Interviewer: How does a nanobody get a grip on a surface that mixes acidic and basic side chains with exposed backbone and a loop proline? That is the problem posed by this site on a DUF3558 domain-containing protein from Hyphomicrobiales.

The target sequence is: MAGFASPGLAVDLSKLPNPLGGDWRAKSAAPDLVRFVCGTPACPPAGELAVAIRPAPDAARDQVIADPQGTLAGYEKGFKNNSANKACEFSDFTASKAGDTGSRVEMRGECPSGLTLMMATLFDKRQPGMVSIVASSMDGAKAGAVRARAIEAIGAALDAAP

The starting nanobody (VHH) is: QLQLVESGGGLVQAGGSLRLSCTASGSSSMMGWFRQGPGKEREFVAVIYLSSGSTYYVDSVKGRFTISRDNAKNTLYLQMNSLKSEDTAVYYCAAKNRGADGYNYWGKGTRVTVSS

Designer: Every structure and binding effect here is computed, not measured. Residues are numbered sequentially along each chain, without an antibody numbering scheme. Each candidate is compared with its parent, the best design so far.

Interviewer: The binder's Val47 rests against Pro112 in a target loop. Will the target be bound less tightly after V47T?

Designer: Yes, far less tightly, the prediction says. No reliable bound arrangement emerges. Threonine is about valine's size but trades a methyl for a hydroxyl, which probably suits the nonpolar proline ring poorly. Val47 stays.

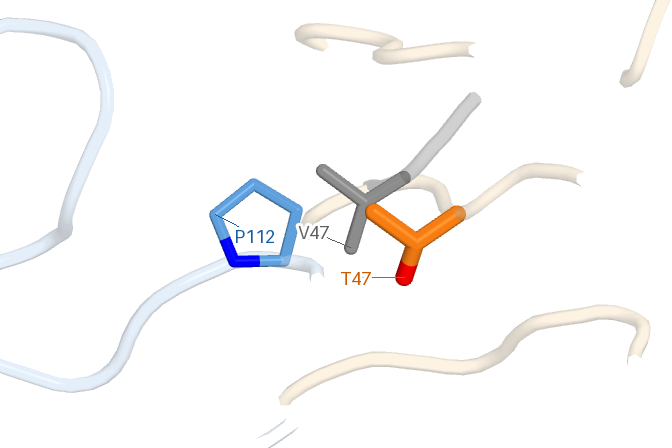
V47T beside the target's Pro112, with the old side chain gray, the new one orange and target residues blue. Only one of the repeated predictions is pictured each time, with dashes for its possible hydrogen bonds; only those that persist from model to model count as bonds in the text.

Interviewer: The binder's Tyr56 touches the target's Ala87 and Pro112. Say we engineer in Y56R. Gain, loss, or no real change in binding?

Designer: A predicted gain, and this candidate becomes the parent. Arg56 still touches Pro112, forms a salt bridge with the target's Glu89, and hydrogen-bonds to the target backbone at Lys86 and Cys88. Its long, positive side chain probably serves both the nonpolar and the polar partners. Nearby in the binder, Ser54 replaces Ser51 in bonding to Glu89, while Tyr49 loses its backbone bond to Ala87 and settles against the target's Glu110.

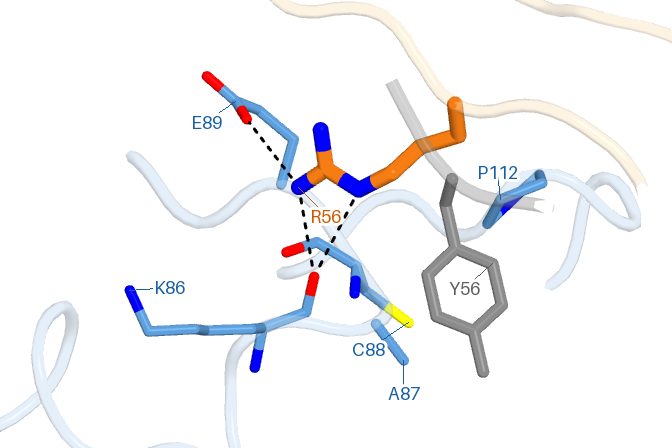
Y56R with the target's Lys86, Ala87, Cys88, Glu89 and Pro112.

Interviewer: The binder's Lys96 forms a salt bridge with the target's Glu110 and hydrogen-bonds to its Thr116 and Gly114 backbone. Should K96Y be considered a gain-of-binding swap?

Designer: No, it is predicted to lose binding heavily, and the candidate cannot be placed with confidence. Tyrosine likely cannot replace a compact, charged amino group among those strand residues. Lys96 is kept.

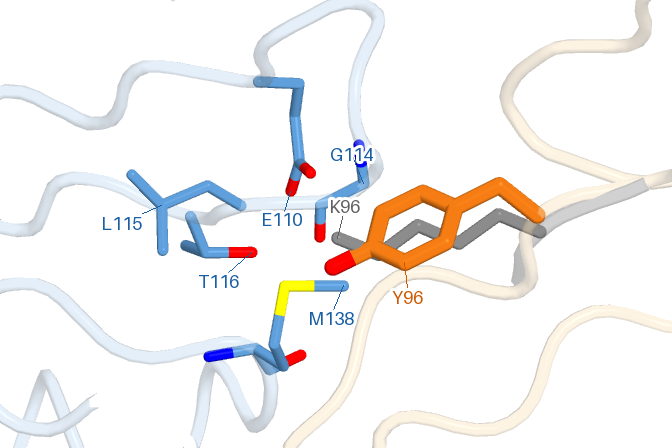
K96Y laid onto the parent's pose, near the target's Glu110, Gly114 and Thr116.

Interviewer: I'm deciding whether to order V47G, which removes the binder's valine side chain from beside the target's Pro112. Does it bind better or worse than the parent?

Designer: Much worse, by computation, with no convincing complex. Since threonine also fares badly, the inference is that this position needs both bulk and nonpolar character. Valine remains.

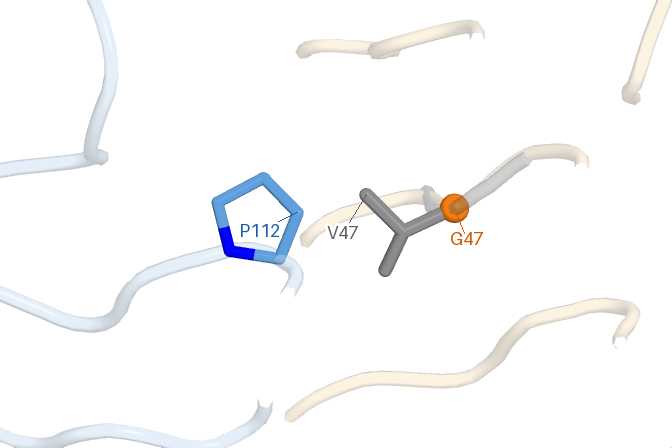
V47G superimposed on the parent's pose, with the target's Pro112.

Interviewer: The binder's Arg98 pairs with the target's Asp92 while lying against the target's similarly charged Arg108. Would R98D leave it binding any differently?

Designer: Yes, far more weakly in the prediction, which yields no dependable pose. Aspartate might look like a partner for Arg108, but it gives up the salt bridge and probably repels Asp92. The parent stands.

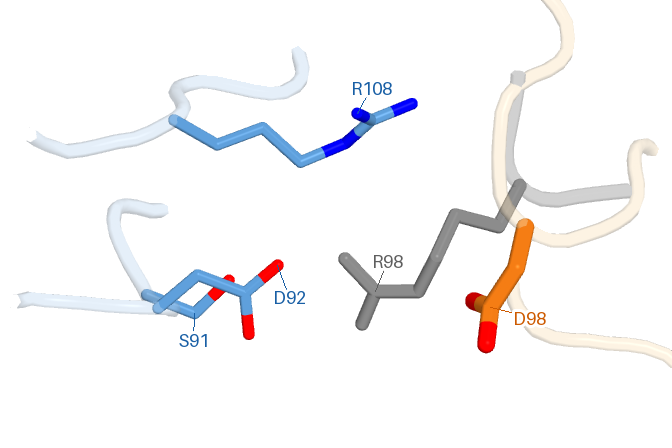
R98D laid onto the parent's pose, with the target's Ser91, Asp92 and Arg108.

Interviewer: The binder's Leu50 has no consistent target contact, and its Arg98 still sits by the target's Asp92 and Arg108. Will the target be bound less tightly after L50I and R98K together?

Designer: No, more tightly, as modelled, and both swaps carry forward. Ile50 also lacks a steady contact. Lys98 keeps the Asp92 salt bridge and touches Arg108 without the close approach of like charges, and the binder's Gly99 backbone gains a hydrogen bond to the target's Glu110. Reduced repulsion is plausible, but neither swap is tested alone, so neither can take the credit.

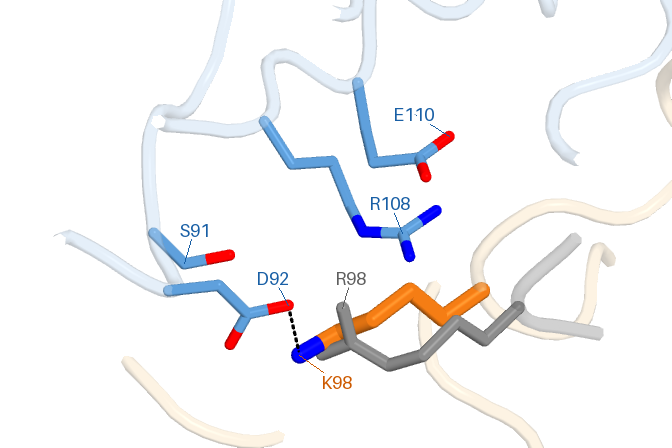
R98K among the target's Ser91, Asp92, Arg108 and Glu110.

Interviewer: The binder's Arg56 engages the target's Glu89, Pro112 and backbone at Lys86 and Cys88. Say we put tyrosine back with R56Y. Gain, loss, or no real change?

Designer: A large computed loss. Tyr56 leans on the target's Ala87 and Pro112, and the binder's Tyr49 regains its bond to the Ala87 backbone. That apparently cannot make up for arginine's salt bridge and hydrogen bonds, so Arg56 stays.

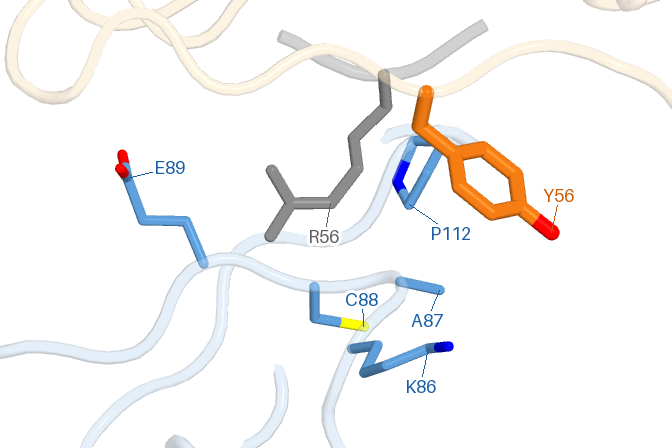
R56Y beside the target's Lys86 through Glu89 and Pro112.

Interviewer: The binder's Tyr49 lies against the target's Glu89 and Glu110 and hydrogen-bonds to the Glu110 backbone. Should Y49F, combined with R56Y at that same arginine, be considered a gain-of-binding candidate?

Designer: No, predicted binding falls sharply, and neither swap is kept. Phe49 touches the target's Glu89, Glu110 and Pro112 but has no hydroxyl for the backbone bond. Tyr56 bonds to the target's Lys86 backbone and touches its Ala87 and Pro112, and the binder's Met30 also reaches that proline. Added nonpolar contact seems not to replace the polar links. R56Y alone is already costly, so the effect of Y49F is unclear.

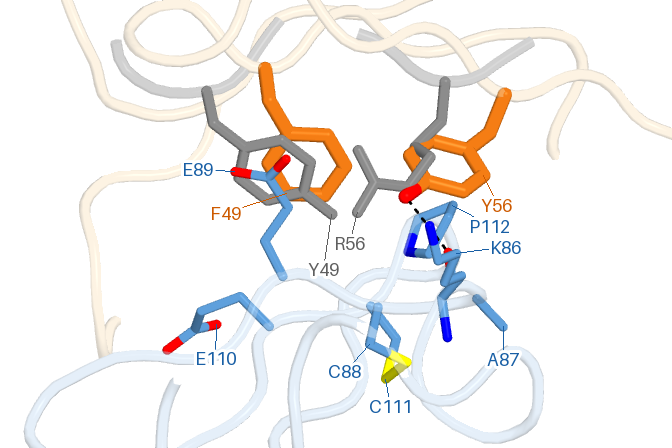
Y49F and R56Y with the target's Lys86 through Glu89 and Glu110 through Pro112.

Interviewer: The binder's Tyr103 lies along the target's Pro112, Ser113 and Gly114 and bonds to the Pro112 backbone. I'm weighing an order for Y103T with Y49K, which replaces the tyrosine by the target's Glu89 and Glu110. Better or worse than the parent?

Designer: Far worse, according to the prediction, and no trustworthy pose remains. Lysine near glutamates sounds attractive, but removing both rings probably strips away too much contact surface. The blame cannot be divided from this candidate, and both tyrosines stay.

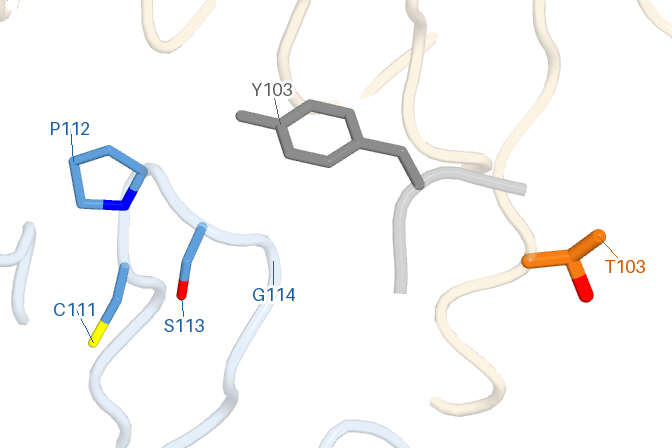
Y103T laid onto the parent's pose, with the target's Cys111 through Gly114.

Interviewer: Would Y103V alone, replacing that ring along the target's Pro112 to Gly114, leave binding any different?

Designer: Yes, it is expected to be much weaker, again without a well-defined complex. Valine is nonpolar, but it lacks the hydroxyl and is probably too short to cover that stretch. The binder keeps Tyr103.

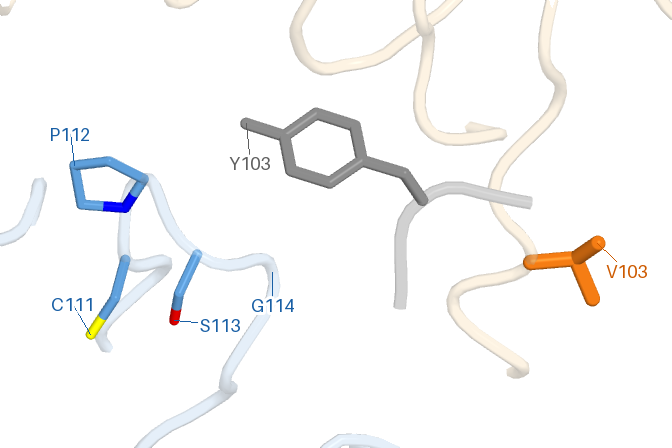
Y103V superimposed on the parent's pose, with the target's Cys111 through Gly114.

Interviewer: The binder's Lys98 has its salt bridge to the target's Asp92 and its contact with the target's Arg108. Will the target be bound less tightly after K98S?

Designer: Yes, far less tightly in the model. Ser98 hydrogen-bonds to Arg108, but the salt bridge is gone, and that likely matters more. Lys98 stays.

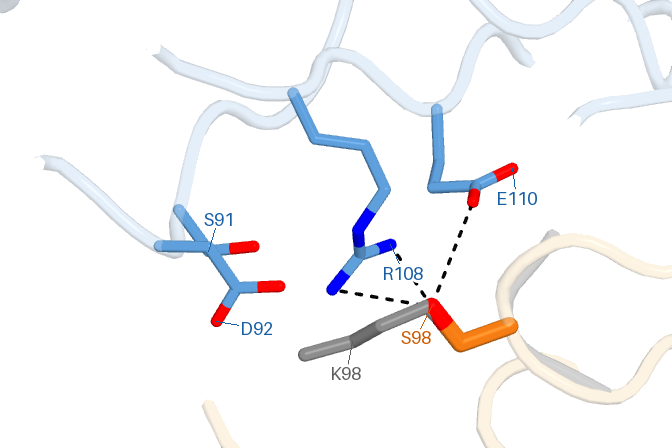
K98S with the target's Ser91, Asp92, Arg108 and Glu110.

Interviewer: Say we engineer K98H instead, at the same lysine by the target's Asp92 and Arg108. Gain, loss, or no real change?

Designer: A large predicted loss, so the parent is unchanged. His98 touches and hydrogen-bonds to Arg108 but does not pair with Asp92, and the binder's Gly99 loses its bond to the target's Glu110. Histidine is mostly uncharged at neutral pH. Taken with serine and aspartate, it suggests this position needs a long, positive side chain.

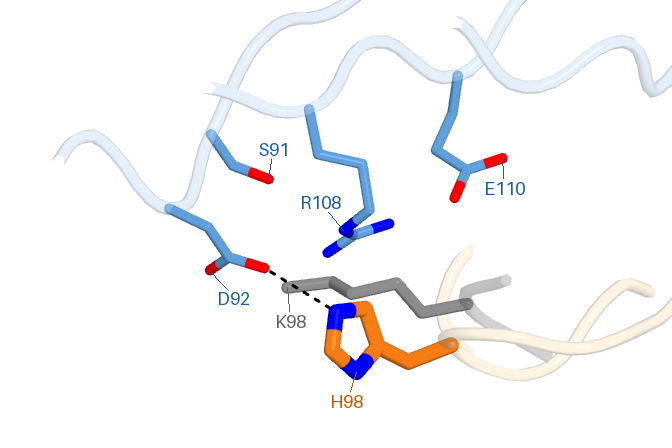
K98H with the target's Ser91, Asp92, Arg108 and Glu110.

Interviewer: The backbone of the binder's Gly99 hydrogen-bonds to the target's Glu110 and to its Gly140 backbone. Should G99V count as a gain-of-binding swap?

Designer: No, computed binding drops steeply. Val99 makes no lasting target contact, and the binder's Lys96 loses its bond to the target's Gly114 backbone. Glycine probably permits a loop shape or close approach that a branched side chain prevents, and it is retained.

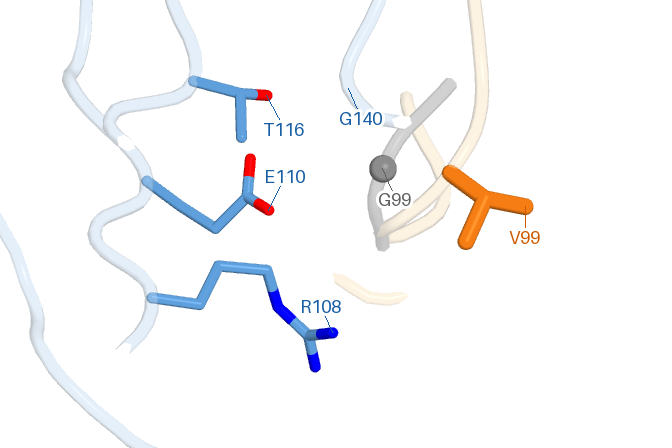
G99V near the target's Arg108, Glu110, Thr116 and Gly140.

Interviewer: The binder's Lys96 links to the target's Glu110, Gly114 and Thr116, and the binder's Gly102 bonds backbone to backbone with the target's Met138. If I order K96E with G102R, does it bind better or worse than the parent?

Designer: Much worse, the prediction says, with no credible placement on the target. Glu96 would likely repel Glu110, and Arg102 may crowd the backbone contact, though their effects cannot be separated. Neither carries forward.

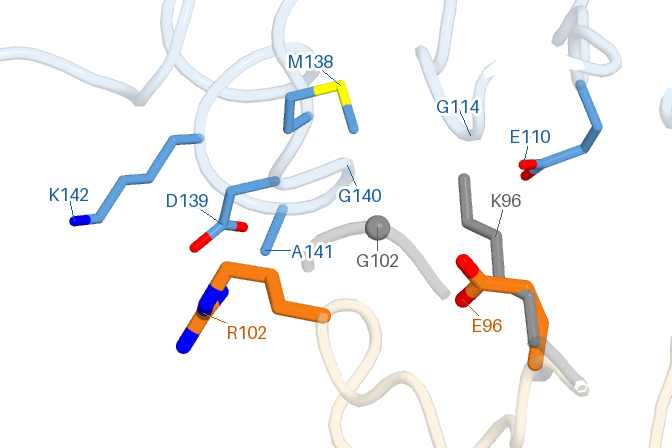
K96E and G102R laid onto the parent's pose, near the target's Glu110, Gly114 and Met138 through Lys142.

Interviewer: The binder's Asp101 touches Asp139 in a target loop, with their negative charges close together. Would D101N leave it binding any differently?

Designer: Yes, more strongly, as predicted binding goes, and this becomes the parent. Asn101 still touches Asp139. The amide keeps roughly the same size and stays polar, so relief of charge repulsion is the likely reason.

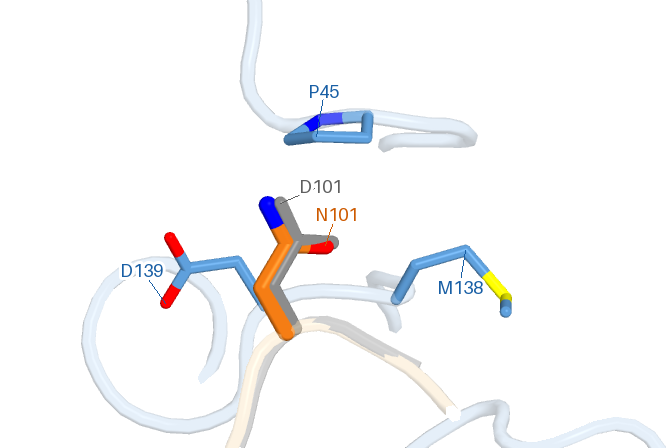
D101N with the target's Pro45, Met138 and Asp139.

Interviewer: The binder's Ser54 hydrogen-bonds to the target's Glu89. The binder's Arg56 pairs with that glutamate, touches the target's Pro112, and now bonds to the target backbone at Lys86, Ala87 and Cys88. Will the target be bound less tightly after S54M with R56S?

Designer: Yes, less tightly by computation, so both are dropped. Met54 rests against Cys88 and Glu89, Ser56 keeps only the proline contact, and the binder's Lys98 gains a hydrogen bond to the target's Ser91. The lost polar links probably outweigh these additions, but the cost belongs to the pair.

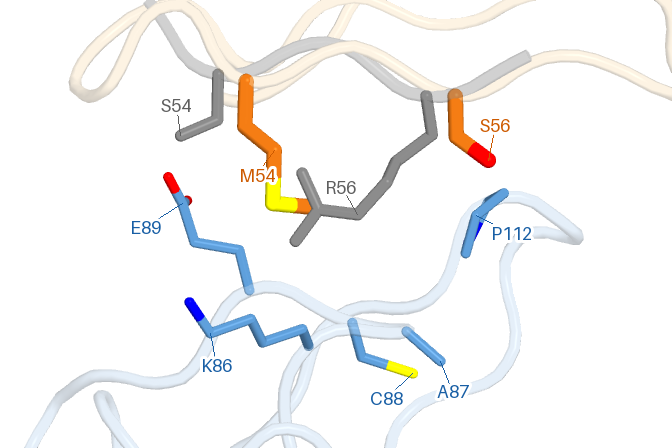
S54M and R56S beside the target's Lys86 through Glu89 and Pro112.

Interviewer: The binder's Asn101 sits against the target's Asp139. Say we engineer in N101L. Gain, loss, or no real change?

Designer: A modelled loss. Leu101 touches the target's Met138 as well as Asp139, so the contacts alone don't explain it. Perhaps a nonpolar side chain is a poorer neighbor for a carboxylate than an amide is. Asn101 stays.

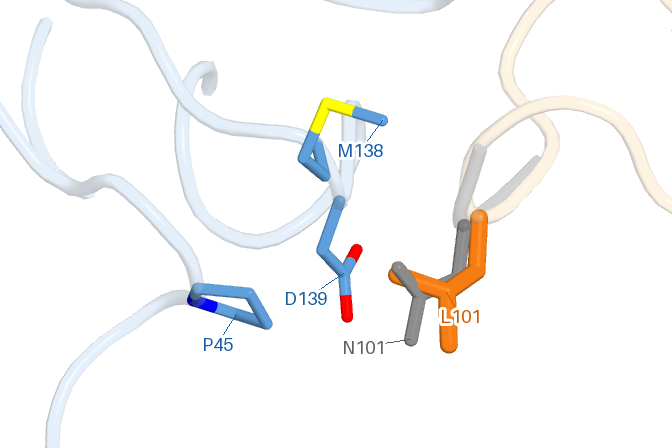
N101L with the target's Pro45, Met138 and Asp139.

Interviewer: In this parent, the binder's Arg56 still holds the target's Glu89, Pro112 and backbone from Lys86 to Cys88. Should R56Y be considered a gain-of-binding swap with Asn101 present?

Designer: No, it is predicted to lose binding. Tyr56 only touches the target's Ala87 and Pro112. The binder's Tyr49 recovers its Ala87 backbone bond, but the binder's Ser54 lets go of Glu89. Arginine's polar network again appears to be worth more, and it is kept.

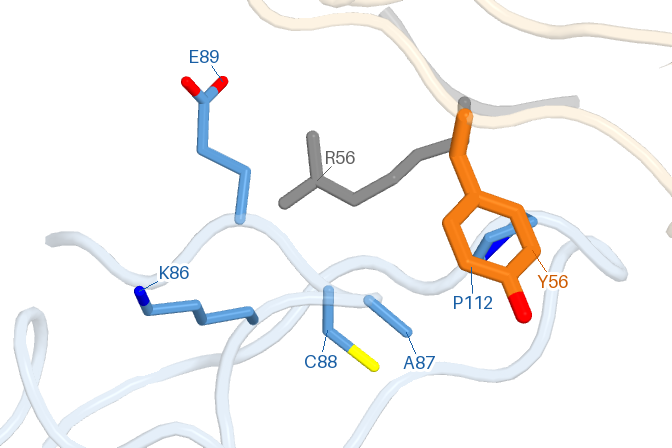
R56Y with the target's Lys86, Ala87, Cys88, Glu89 and Pro112.

Interviewer: Which design comes out best overall?

Designer: The one carrying L50I, Y56R, R98K and D101N. It is predicted to bind far better than the starting nanobody, and its interface is modelled with confidence.

Its sequence is: QLQLVESGGGLVQAGGSLRLSCTASGSSSMMGWFRQGPGKEREFVAVIYISSGSTRYVDSVKGRFTISRDNAKNTLYLQMNSLKSEDTAVYYCAAKNKGANGYNYWGKGTRVTVSS

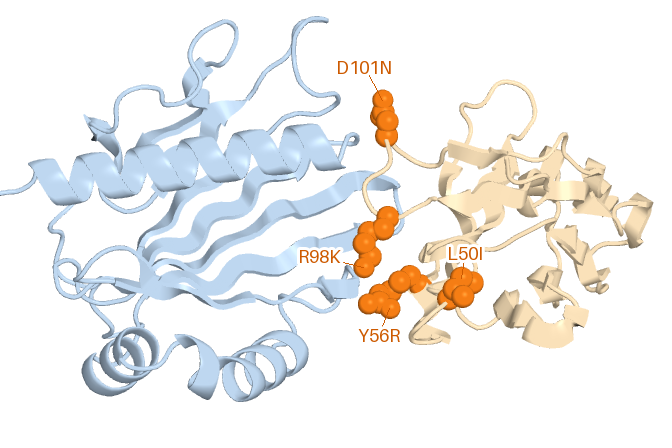
The whole final complex, with the target pale blue, the binder pale orange and the side chains that differ from the start as orange spheres.

Interviewer: So what does this target want from a binder?

Designer: The predictions favor long, positive side chains facing its acidic strand residues: the binder's Arg56 at the target's Glu89 and neighboring backbone, Lys96 at the target's Glu110, and Lys98 at the target's Asp92. Beside the target's Asp139, they favor a neutral amide at binder position 101.

Around the target's Pro112, they favor nonpolar and aromatic cover from the binder's Val47 and Tyr103. The binder's Phe44 also touches that proline, and its Tyr49, Ser52 and Ser54 meet the target's Glu89, though none of these is tested alone. The binder's Gly99 and Gly102 bond through their backbones, with direct evidence for keeping glycine only at 99.

They disfavor acidic side chains facing the target's carboxylates, loss of positive charge at binder positions 56, 96 or 98, a polar or missing side chain at 47, a small one at 103, and branching at 99. New nonpolar contacts are not expected to pay for a lost salt bridge here.